# Fitting a nanobody to a bacterial DUF4440 protein

A leucine on a helix, with two small alanines nearby, marks the site on this target, a bacterial DUF4440 domain-containing protein. The binder is a nanobody (VHH). All structures and outcomes here are computed rather than measured, and real binding may differ.

Target sequence: MTLPNWPTSAPEDEILALSLAKFGWKTSGDIDCVEELFDDELHFVHITGHVSSKREWIDELRSGRFVYETIEPKGASVAMKDGEAVLTGRAVFTVRMGEHRGVYRLQFTETYVWKGGAWKLRELLTSTY

Starting nanobody: EVQLVESGGGLVQPGRSLTLSCAASGFTVSNYVMGWYRQAPGKQRELVAAIAKGVTLYIDSVRGRFTISRDNAKNSIYLQMNSLRPEDTALYYCARFDVKYGGGFGILYWGQGTQVTVSS

Folding the sequences together gives this model.
């Protein structure tokens, strides 16, 4: 028997939890988990306009050329659109690239697709705010 | 068996503070995204705050007033609620998100809830 108050599906909450988990994996160096979340056709647009594929970005993380030191979320919301989930949010990122360390206030849009029985992050757009 | 047991609710005046506790058993809280939900009479359950490894998230109406935290040694999470308002009156639930990959879905586990009533 299910719990008496089992809520109906709340995919928006699942997406919020996934995005928060992703931030935790990024800062803890759990790159296997980050890689599993990424769709194979990931389109990651950085604040510079540079676009990374899944393979390229995972290589940056595994090599240590890019390190997430801290991520402080400032809010997020999720909208369901055409069977996809679109999260928009803001956070303060402290990152290290080689010997350069930077603090960035980023606004991001994360598009999740349902694929093979799981949500996968398909597109990540970032800009400063 | 996964169990979540909330405690710490009560009746308080506006402007006061409460700390909610959630004791977990059957799993290690630090391996999961954990959260607090609340359900006010006649409303749908809403996420209030969530915590993952090293990061937290809050809805706008509680940001700056509520703090979610985790004590791994006690396998527990907490919600510190300051500057309470009548609109914070609700049944508060501790929740675990199952964010495993490789075939898992975000199945939520809930506790029984603890009532917070903010009234004059």
């Amino acid at each position: 028997m299910t719990l008496p108050n089992w809520p109906t599906s709340a995919p928006e909450d699942e997406i919020l939890a996934l995005s928060l988990a992703k931030f935790g994996w990024k800062t803890s160096g759990d790159i296997d988990c980050v890689e599993e979340l990424f769709d194979d056709e990931l389109h990651f647009v950085h604040i510079t306009g540079h676009v990374s594929s899944k393979r390229e970005w995972i290589d940056e993380l595994r090599s240590g050329r890019f390190v997430y030191e801290t991520i402080e979320p400032k809010g997020a919301s999720v909208a369901m659109k055409d069977g996809e989930a679109v999260l928009t949010g803001r956070a303060v990122f402290t990152v290290r690239m080689g010997e350069h360390r930077g603090v960035y206030r980023l606004q991001f849009t994360e598009t999740y697709v349902w694929k093979g029985g799981a949500w996968k992050l398909r597109e990540l757009l970032t800009s400063t705010y | 068996e996964v169990q979540l047991v909330e405690s710490g609710g009560g009746l308080v005046q506006p402007g006061r503070s409460l700390t909610l506790s959630c004791a977990a058993s059957g799993f290690t809280v630090s391996n999961y995204v954990m959260g607090w939900y609340r359900q006010a009479p006649g409303k749908q359950r809403e996420l209030v705050a969530a915590i993952a490894k090293g990061v937290t998230l809050y809805i706008d109406s509680v940001r700056g007033r509520f703090t979610i935290s985790r004590d791994n040694a006690k396998n527990s999470i907490y919600l510190q609620m300051n500057s309470l308002r009548p609109e914070d009156t609700a049944l508060y639930y501790c929740a675990r998100f199952d964010v495993k990959y490789g075939g898992g879905f975000g199945i939520l586990y809930w506790g029984q809830g603890t009532q917070v009533t903010v009234s004059s």

Numbering is sequential along each chain, with no antibody scheme applied. At the start, the binder's CDR2 loop covers that leucine, target Leu20, while CDR1 and CDR3 meet target Ala17 and Ala21. Every change is made to the incumbent, the best binder so far.

## Trial 1

Problem: What does Val99→Asp in CDR3 do?

Solution: Predicted binding is reduced. Valine rests against target Ala17, Leu18 and Ala21, whereas aspartate only grazes them and Trp25. A short, charged side chain probably suits this nonpolar patch poorly. The starting design remains the incumbent.

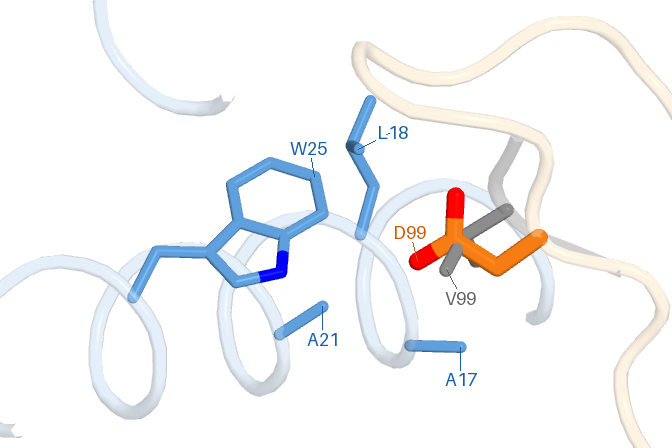
Val99→Asp beside target Ala17, Leu18, Ala21 and Trp25, with the old side chain gray, the new one orange and target residues blue. Dashes in these pictures mark polar contacts in a single prediction; a bond that most other predictions lack is treated as absent in the text.

## Trial 2

Problem: How does Val55→Lys in CDR2 fare?

Solution: It is predicted to bind far worse and is discarded. Valine sits among target Leu20, Phe23, Ile71 and Pro73, where helix meets strand. The variant cannot be placed reliably, so the likely cause, a long charged chain forced into a hydrophobic cluster, is inferred from the old contacts.

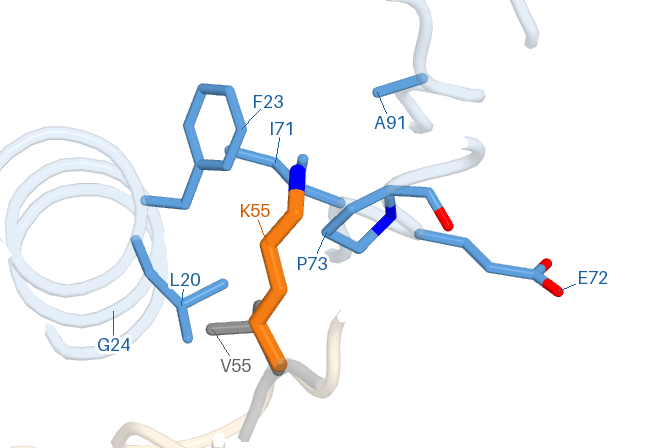
Val55→Lys, laid onto the incumbent's pose, near target Leu20, Phe23, Ile71 and Pro73.

## Trial 3

Problem: What follows from Val99→Arg?

Solution: Predicted binding is essentially unchanged, and valine stays. Arginine trades target Ala17, Leu18 and Ala21 for Trp25, while binder Val33 loses target Ala17. Unlike aspartate, arginine is long enough to lie against the tryptophan, which may offset those losses.

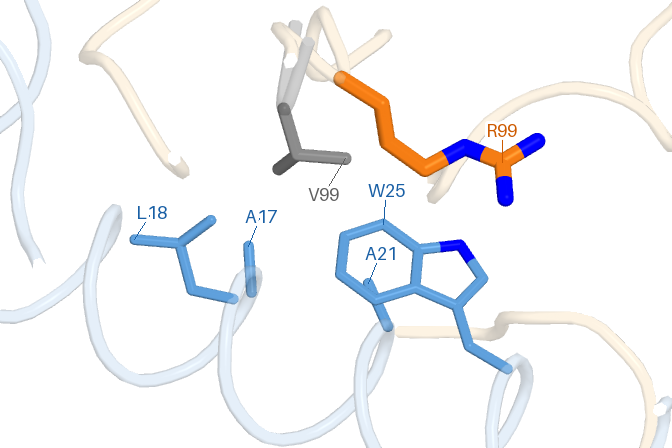
Val99→Arg with target Ala17, Leu18, Ala21 and Trp25.

## Trial 4

Problem: What is the effect of Ile51→Tyr in CDR2?

Solution: The predicted effect is negative, so isoleucine stays. Either residue only brushes target Leu20. Binder Lys53, Tyr101 and Leu108 actually gain contacts with target Gly24, Cys33 and Trp6, respectively, so the contacts do not explain the decline.

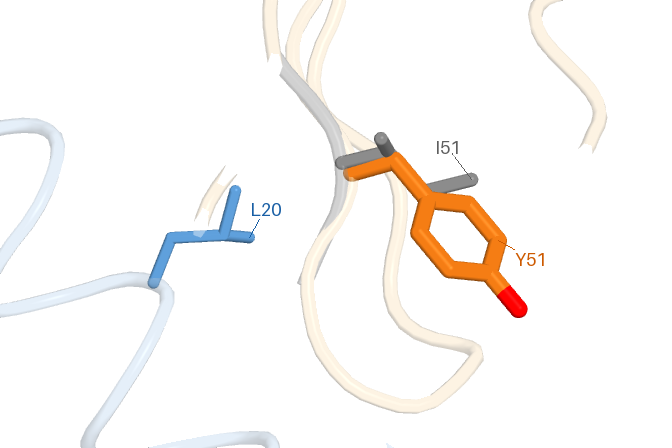
Ile51→Tyr near target Leu20.

## Trial 5

Problem: How does Val33→Ala in CDR1 compare with the incumbent?

Solution: It is expected to hurt greatly and is dropped. Valine covers target Ala17 and Ala21, and the variant has no dependable placement. These alanines barely protrude from the helix, so the binder probably has to supply the bulk that closes the gap.

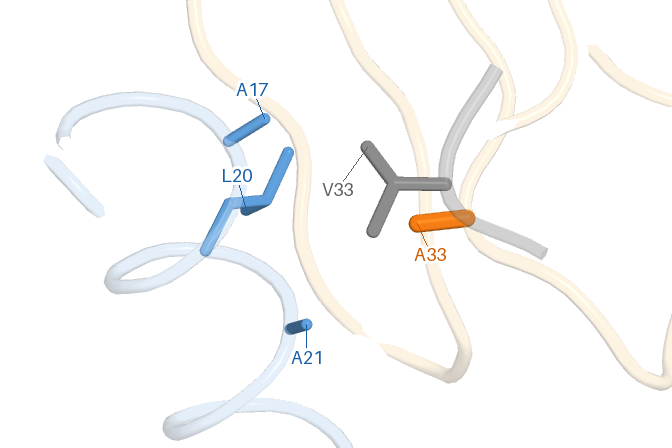
Val33→Ala with target Ala17, Leu20 and Ala21.

## Trial 6

Problem: What happens with Val99→Gly/Tyr101→Asn/Gly106→Ala, all in CDR3?

Solution: The set is predicted to impair binding and is not kept. Gly99 gives up target Ala17, Leu18 and Ala21. Asn101, replacing a tyrosine with no stable contact, meets target Trp25, Glu36 and Leu37 and hydrogen-bonds to the Leu37 backbone. Ala106 remains marginal. Lost helix packing may outweigh the gains, but no single change is isolated.

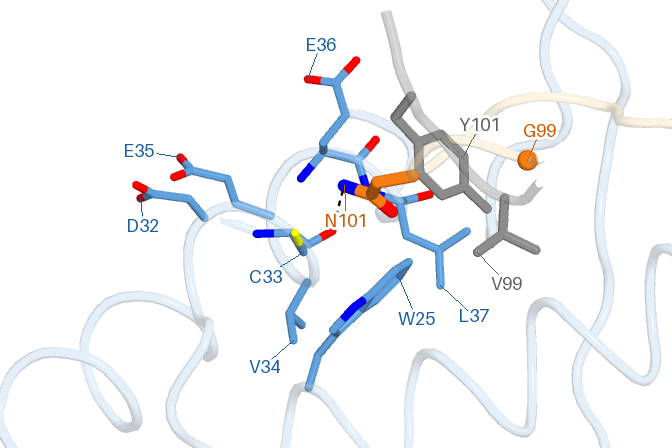
Tyr101→Asn/Val99→Gly near target Trp25, Cys33, Glu36 and Leu37.

## Trial 7

Problem: How does CDR3 respond to Phe97→Tyr/Tyr101→His/Gly102→Tyr?

Solution: Predicted binding is sharply reduced, and the incumbent stands. Phe97 lies against target Asp13 and Ala17, while Tyr97 shifts to Glu14 and Ala17. His101 finds no lasting partner, and Tyr102 only skims target Cys33 and Glu36. The added hydroxyl at 97 may disturb a close fit, although the other changes could share the blame.

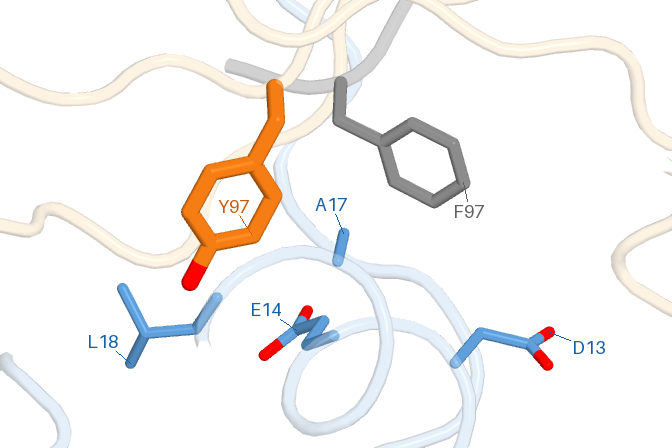
Phe97→Tyr with target Asp13, Glu14, Ala17 and Leu18.

## Trial 8

Problem: What does Val99→Leu do?

Solution: Predicted binding is improved, making this the new incumbent. Leucine keeps target Ala17 and Leu18 but lets go of Ala21, and binder Phe105 gains target Trp119. The larger side chain preserves the nonpolar match and may settle CDR3 more favorably.

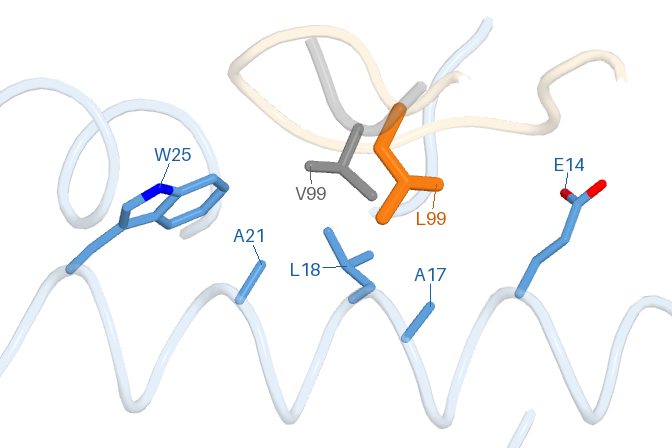
Val99→Leu beside target Ala17, Leu18, Ala21 and Trp25.

## Trial 9

Problem: What is expected of Tyr58→Trp/Leu99→Asn/Gly106→Ser, spanning CDR2 and CDR3?

Solution: This variant is predicted to bind far worse and is set aside. Asn99 loses leucine's hold on target Ala17 and Leu18, and position 58 stays out of regular contact. Binder Phe97 loses target Asp13, and binder Phe105 loses target Trp114 and Trp119. New polar links, a backbone hydrogen bond from Ser106 to target Glu14 and a salt bridge from binder Lys53 to target Asp30, apparently cannot replace that packing.

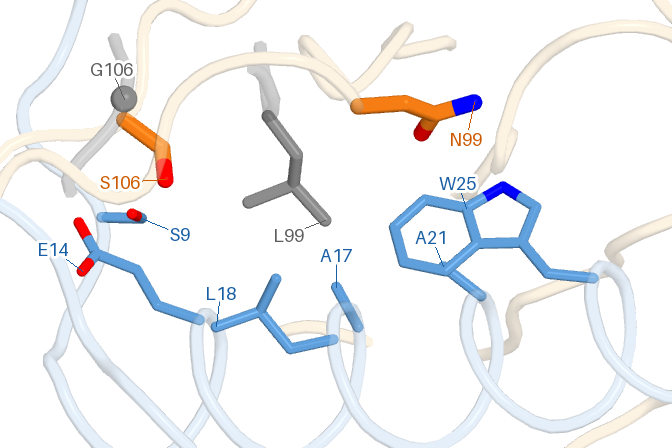
Leu99→Asn/Gly106→Ser with target Glu14, Ala17, Leu18, Ala21 and Trp25.

## Trial 10

Problem: How does Ala52→Lys/Gly102→Ala/Leu108→Asp fare?

Solution: The predicted effect is strongly negative, and nothing is carried forward. In the incumbent, CDR2's Ala52 touches target Leu20, CDR3's Leu108 touches target Ser9, and Gly102 makes only glancing contacts. The variant's position on the target is uncertain. Putting charges at nonpolar contact points is a plausible cause, but the changes cannot be separated.

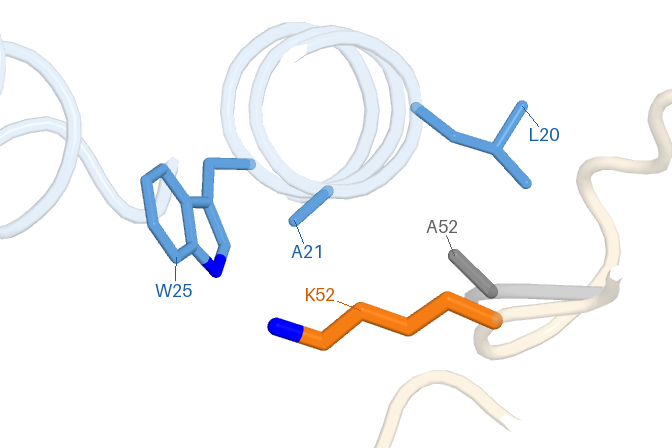
Ala52→Lys, laid onto the incumbent's pose, near target Leu20, Ala21 and Trp25.

## Trial 11

Problem: What follows from Ala50→Met in CDR2?

Solution: It is expected to help, and Met50 joins the incumbent. Alanine scarcely reaches target Leu20, whereas methionine spreads across Leu16, Ala17 and Leu20. Its flexible, nonpolar chain probably fills spare room above the helix, outweighing the lost contact between binder Phe105 and target Trp114.

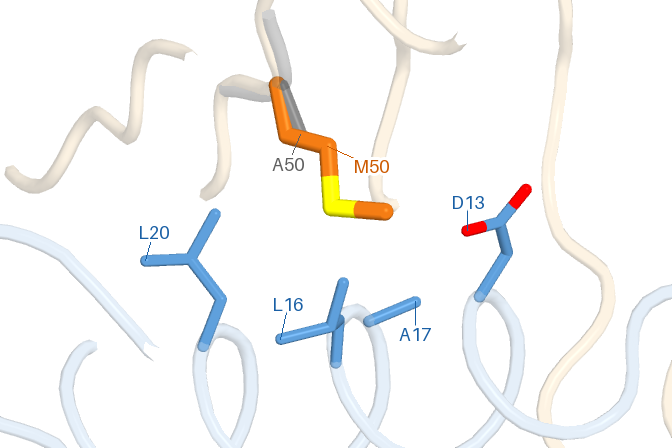
Ala50→Met with target Asp13, Leu16, Ala17 and Leu20.

## Trial 12

Problem: What is the effect of Val55→Ile/Leu99→Val/Tyr101→Lys?

Solution: The combination is predicted to bind better and becomes the incumbent. Ile55 holds target Leu20 and Phe23 and adds Pro73. Val99 keeps target Ala17 and Leu18 and adds Ala21 and Trp25. Where Tyr101 hardly met the target, Lys101 lies against Cys33 and forms a salt bridge with Glu36. The backbone of binder Gly102 also gains a hydrogen bond to target Lys120. Fuller packing and charge pairing may both contribute, but their shares are unknown.

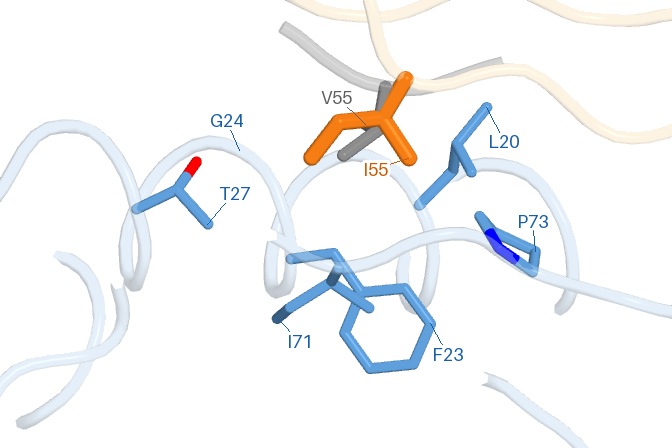
Val55→Ile among target Leu20, Phe23, Ile71 and Pro73.

## Trial 13

Problem: What does Met50→Ala do in this setting?

Solution: Predicted binding is greatly reduced, so methionine stays. Alanine abandons target Leu16 and Ala17 and only grazes Leu20, while binder Val99 loses target Leu18. This lone reversal isolates position 50 and supports the idea that methionine fills a gap.

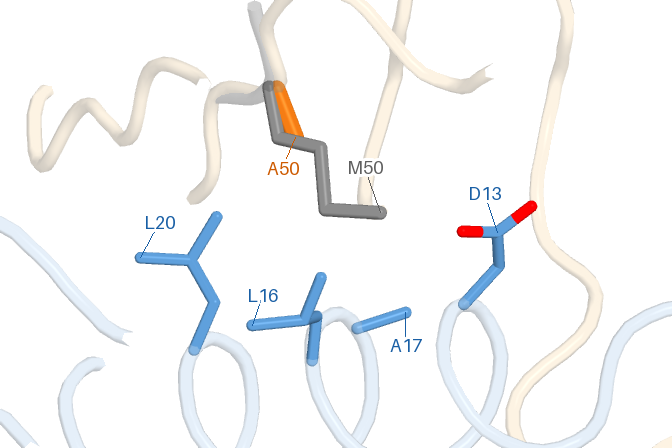
Met50→Ala with target Asp13, Leu16, Ala17 and Leu20.

## Trial 14

Problem: What happens with Val99→Ala/Gly103→Tyr/Tyr109→Asn in CDR3?

Solution: These changes are expected to hurt and are dropped. Ala99 loses valine's whole patch, and Asn109 loses tyrosine's contact with target Leu3. The backbone-to-backbone hydrogen bond between Gly103 and target Trp119 disappears, leaving Tyr103 just brushing Ala118, and binder Gly102 loses its bond to target Lys120. Glycine may let the loop approach this strand, though any of the losses could matter.

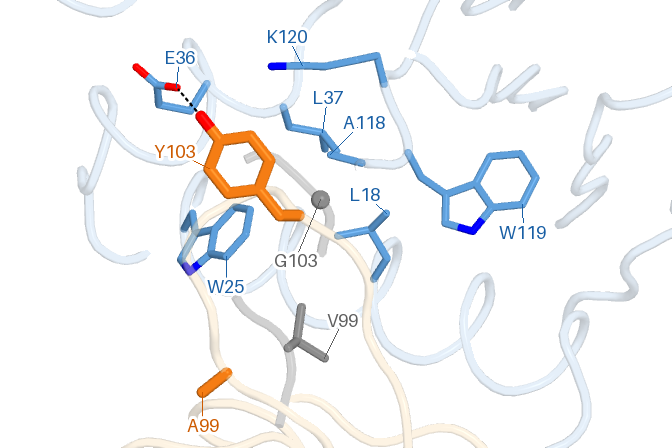
Gly103→Tyr/Val99→Ala near target Leu18, Trp25, Ala118, Trp119 and Lys120.

## Trial 15

Problem: How does Phe97→Pro compare with the incumbent?

Solution: It is predicted to impair binding severely, and phenylalanine stays. The aromatic ring covers target Asp13 and Ala17, while proline hardly reaches Ala17. Binder Tyr37 also loses its hydrogen bond to target Asp13. Proline offers less surface and constrains the backbone, so it may both leave a hole and distort the base of CDR3.

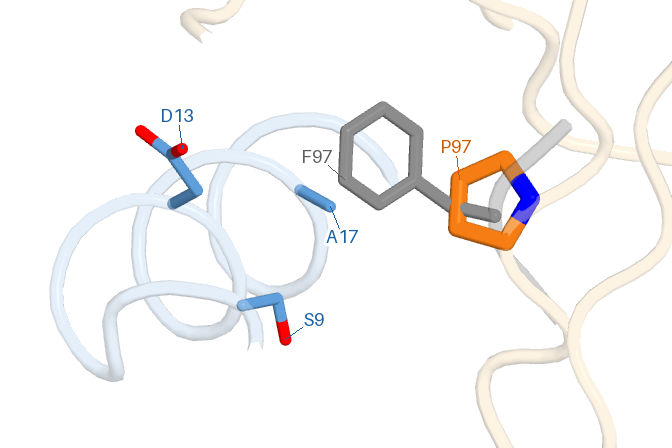
Phe97→Pro with target Ser9, Asp13 and Ala17.

## Trial 16

Problem: What is expected of Met50→Val/Ile51→Val/Thr56→Leu in CDR2?

Solution: Predicted binding is reduced, and the incumbent is retained. Val50 keeps target Leu20 but loses Leu16 and Ala17. Positions 51 and 56 have little contact before or after. Valine's shorter reach at 50 is a likely cause, consistent with the alanine result, although it is not tested alone.

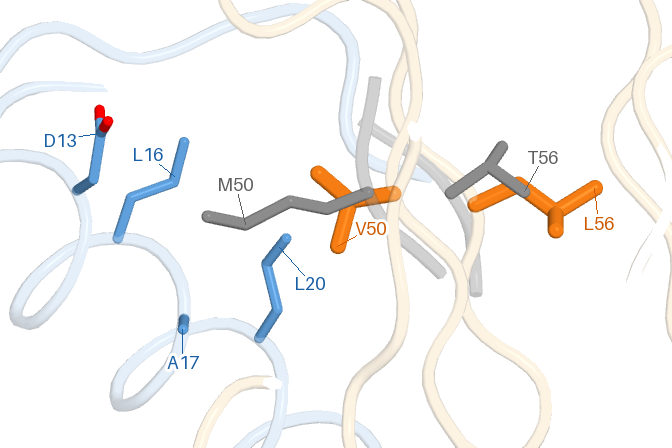
Met50→Val/Thr56→Leu with target Asp13, Leu16, Ala17 and Leu20.

## What this target wants

The best design comes from trial 12 and differs from the start by Ala50→Met/Val55→Ile/Tyr101→Lys, with position 99 back at valine. It is predicted to bind far better than the starting nanobody, and its interface is modelled with confidence.

Final nanobody: EVQLVESGGGLVQPGRSLTLSCAASGFTVSNYVMGWYRQAPGKQRELVAMIAKGITLYIDSVRGRFTISRDNAKNSIYLQMNSLRPEDTALYYCARFDVKKGGGFGILYWGQGTQVTVSS

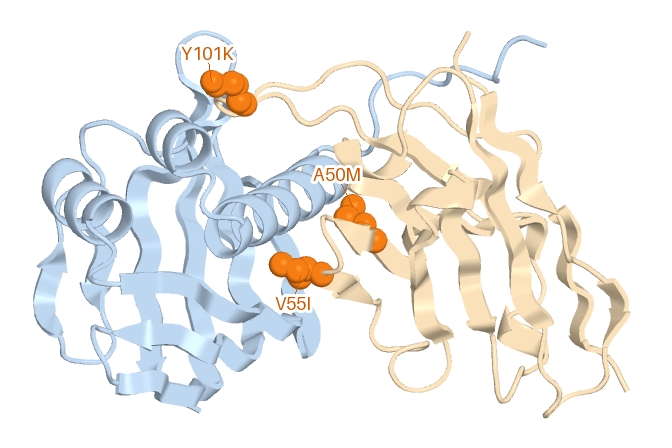
The whole final complex, with the target pale blue, the binder pale orange and side chains that differ from the start as orange spheres.

The predictions favor close, nonpolar coverage of the target helix from Leu16 to Trp25. On the binder, that means a long hydrophobic chain at 50, valine's bulk at 33, phenylalanine at 97, and a branched hydrophobic residue at 55, between helix and strand. Position 99 suits valine or leucine and tolerates arginine in place of valine.

Around this core, the favored design pairs binder Tyr37 with target Asp13 and binder Lys101 with target Glu36, while its glycines at 102 and 103 hydrogen-bond to target Lys120 and Trp119. None of these binder positions is tested alone.

The predictions argue against lysine at 55, aspartate at 99, tyrosine at 51, proline at 97, and alanine at 33 or 50. Less certainly, since the changes come in groups, they disfavor charges at 52 and 108 and a tiny residue or asparagine at 99. Variants that gain polar contacts while giving up packing on the helix are predicted to bind worse, so that packing comes first.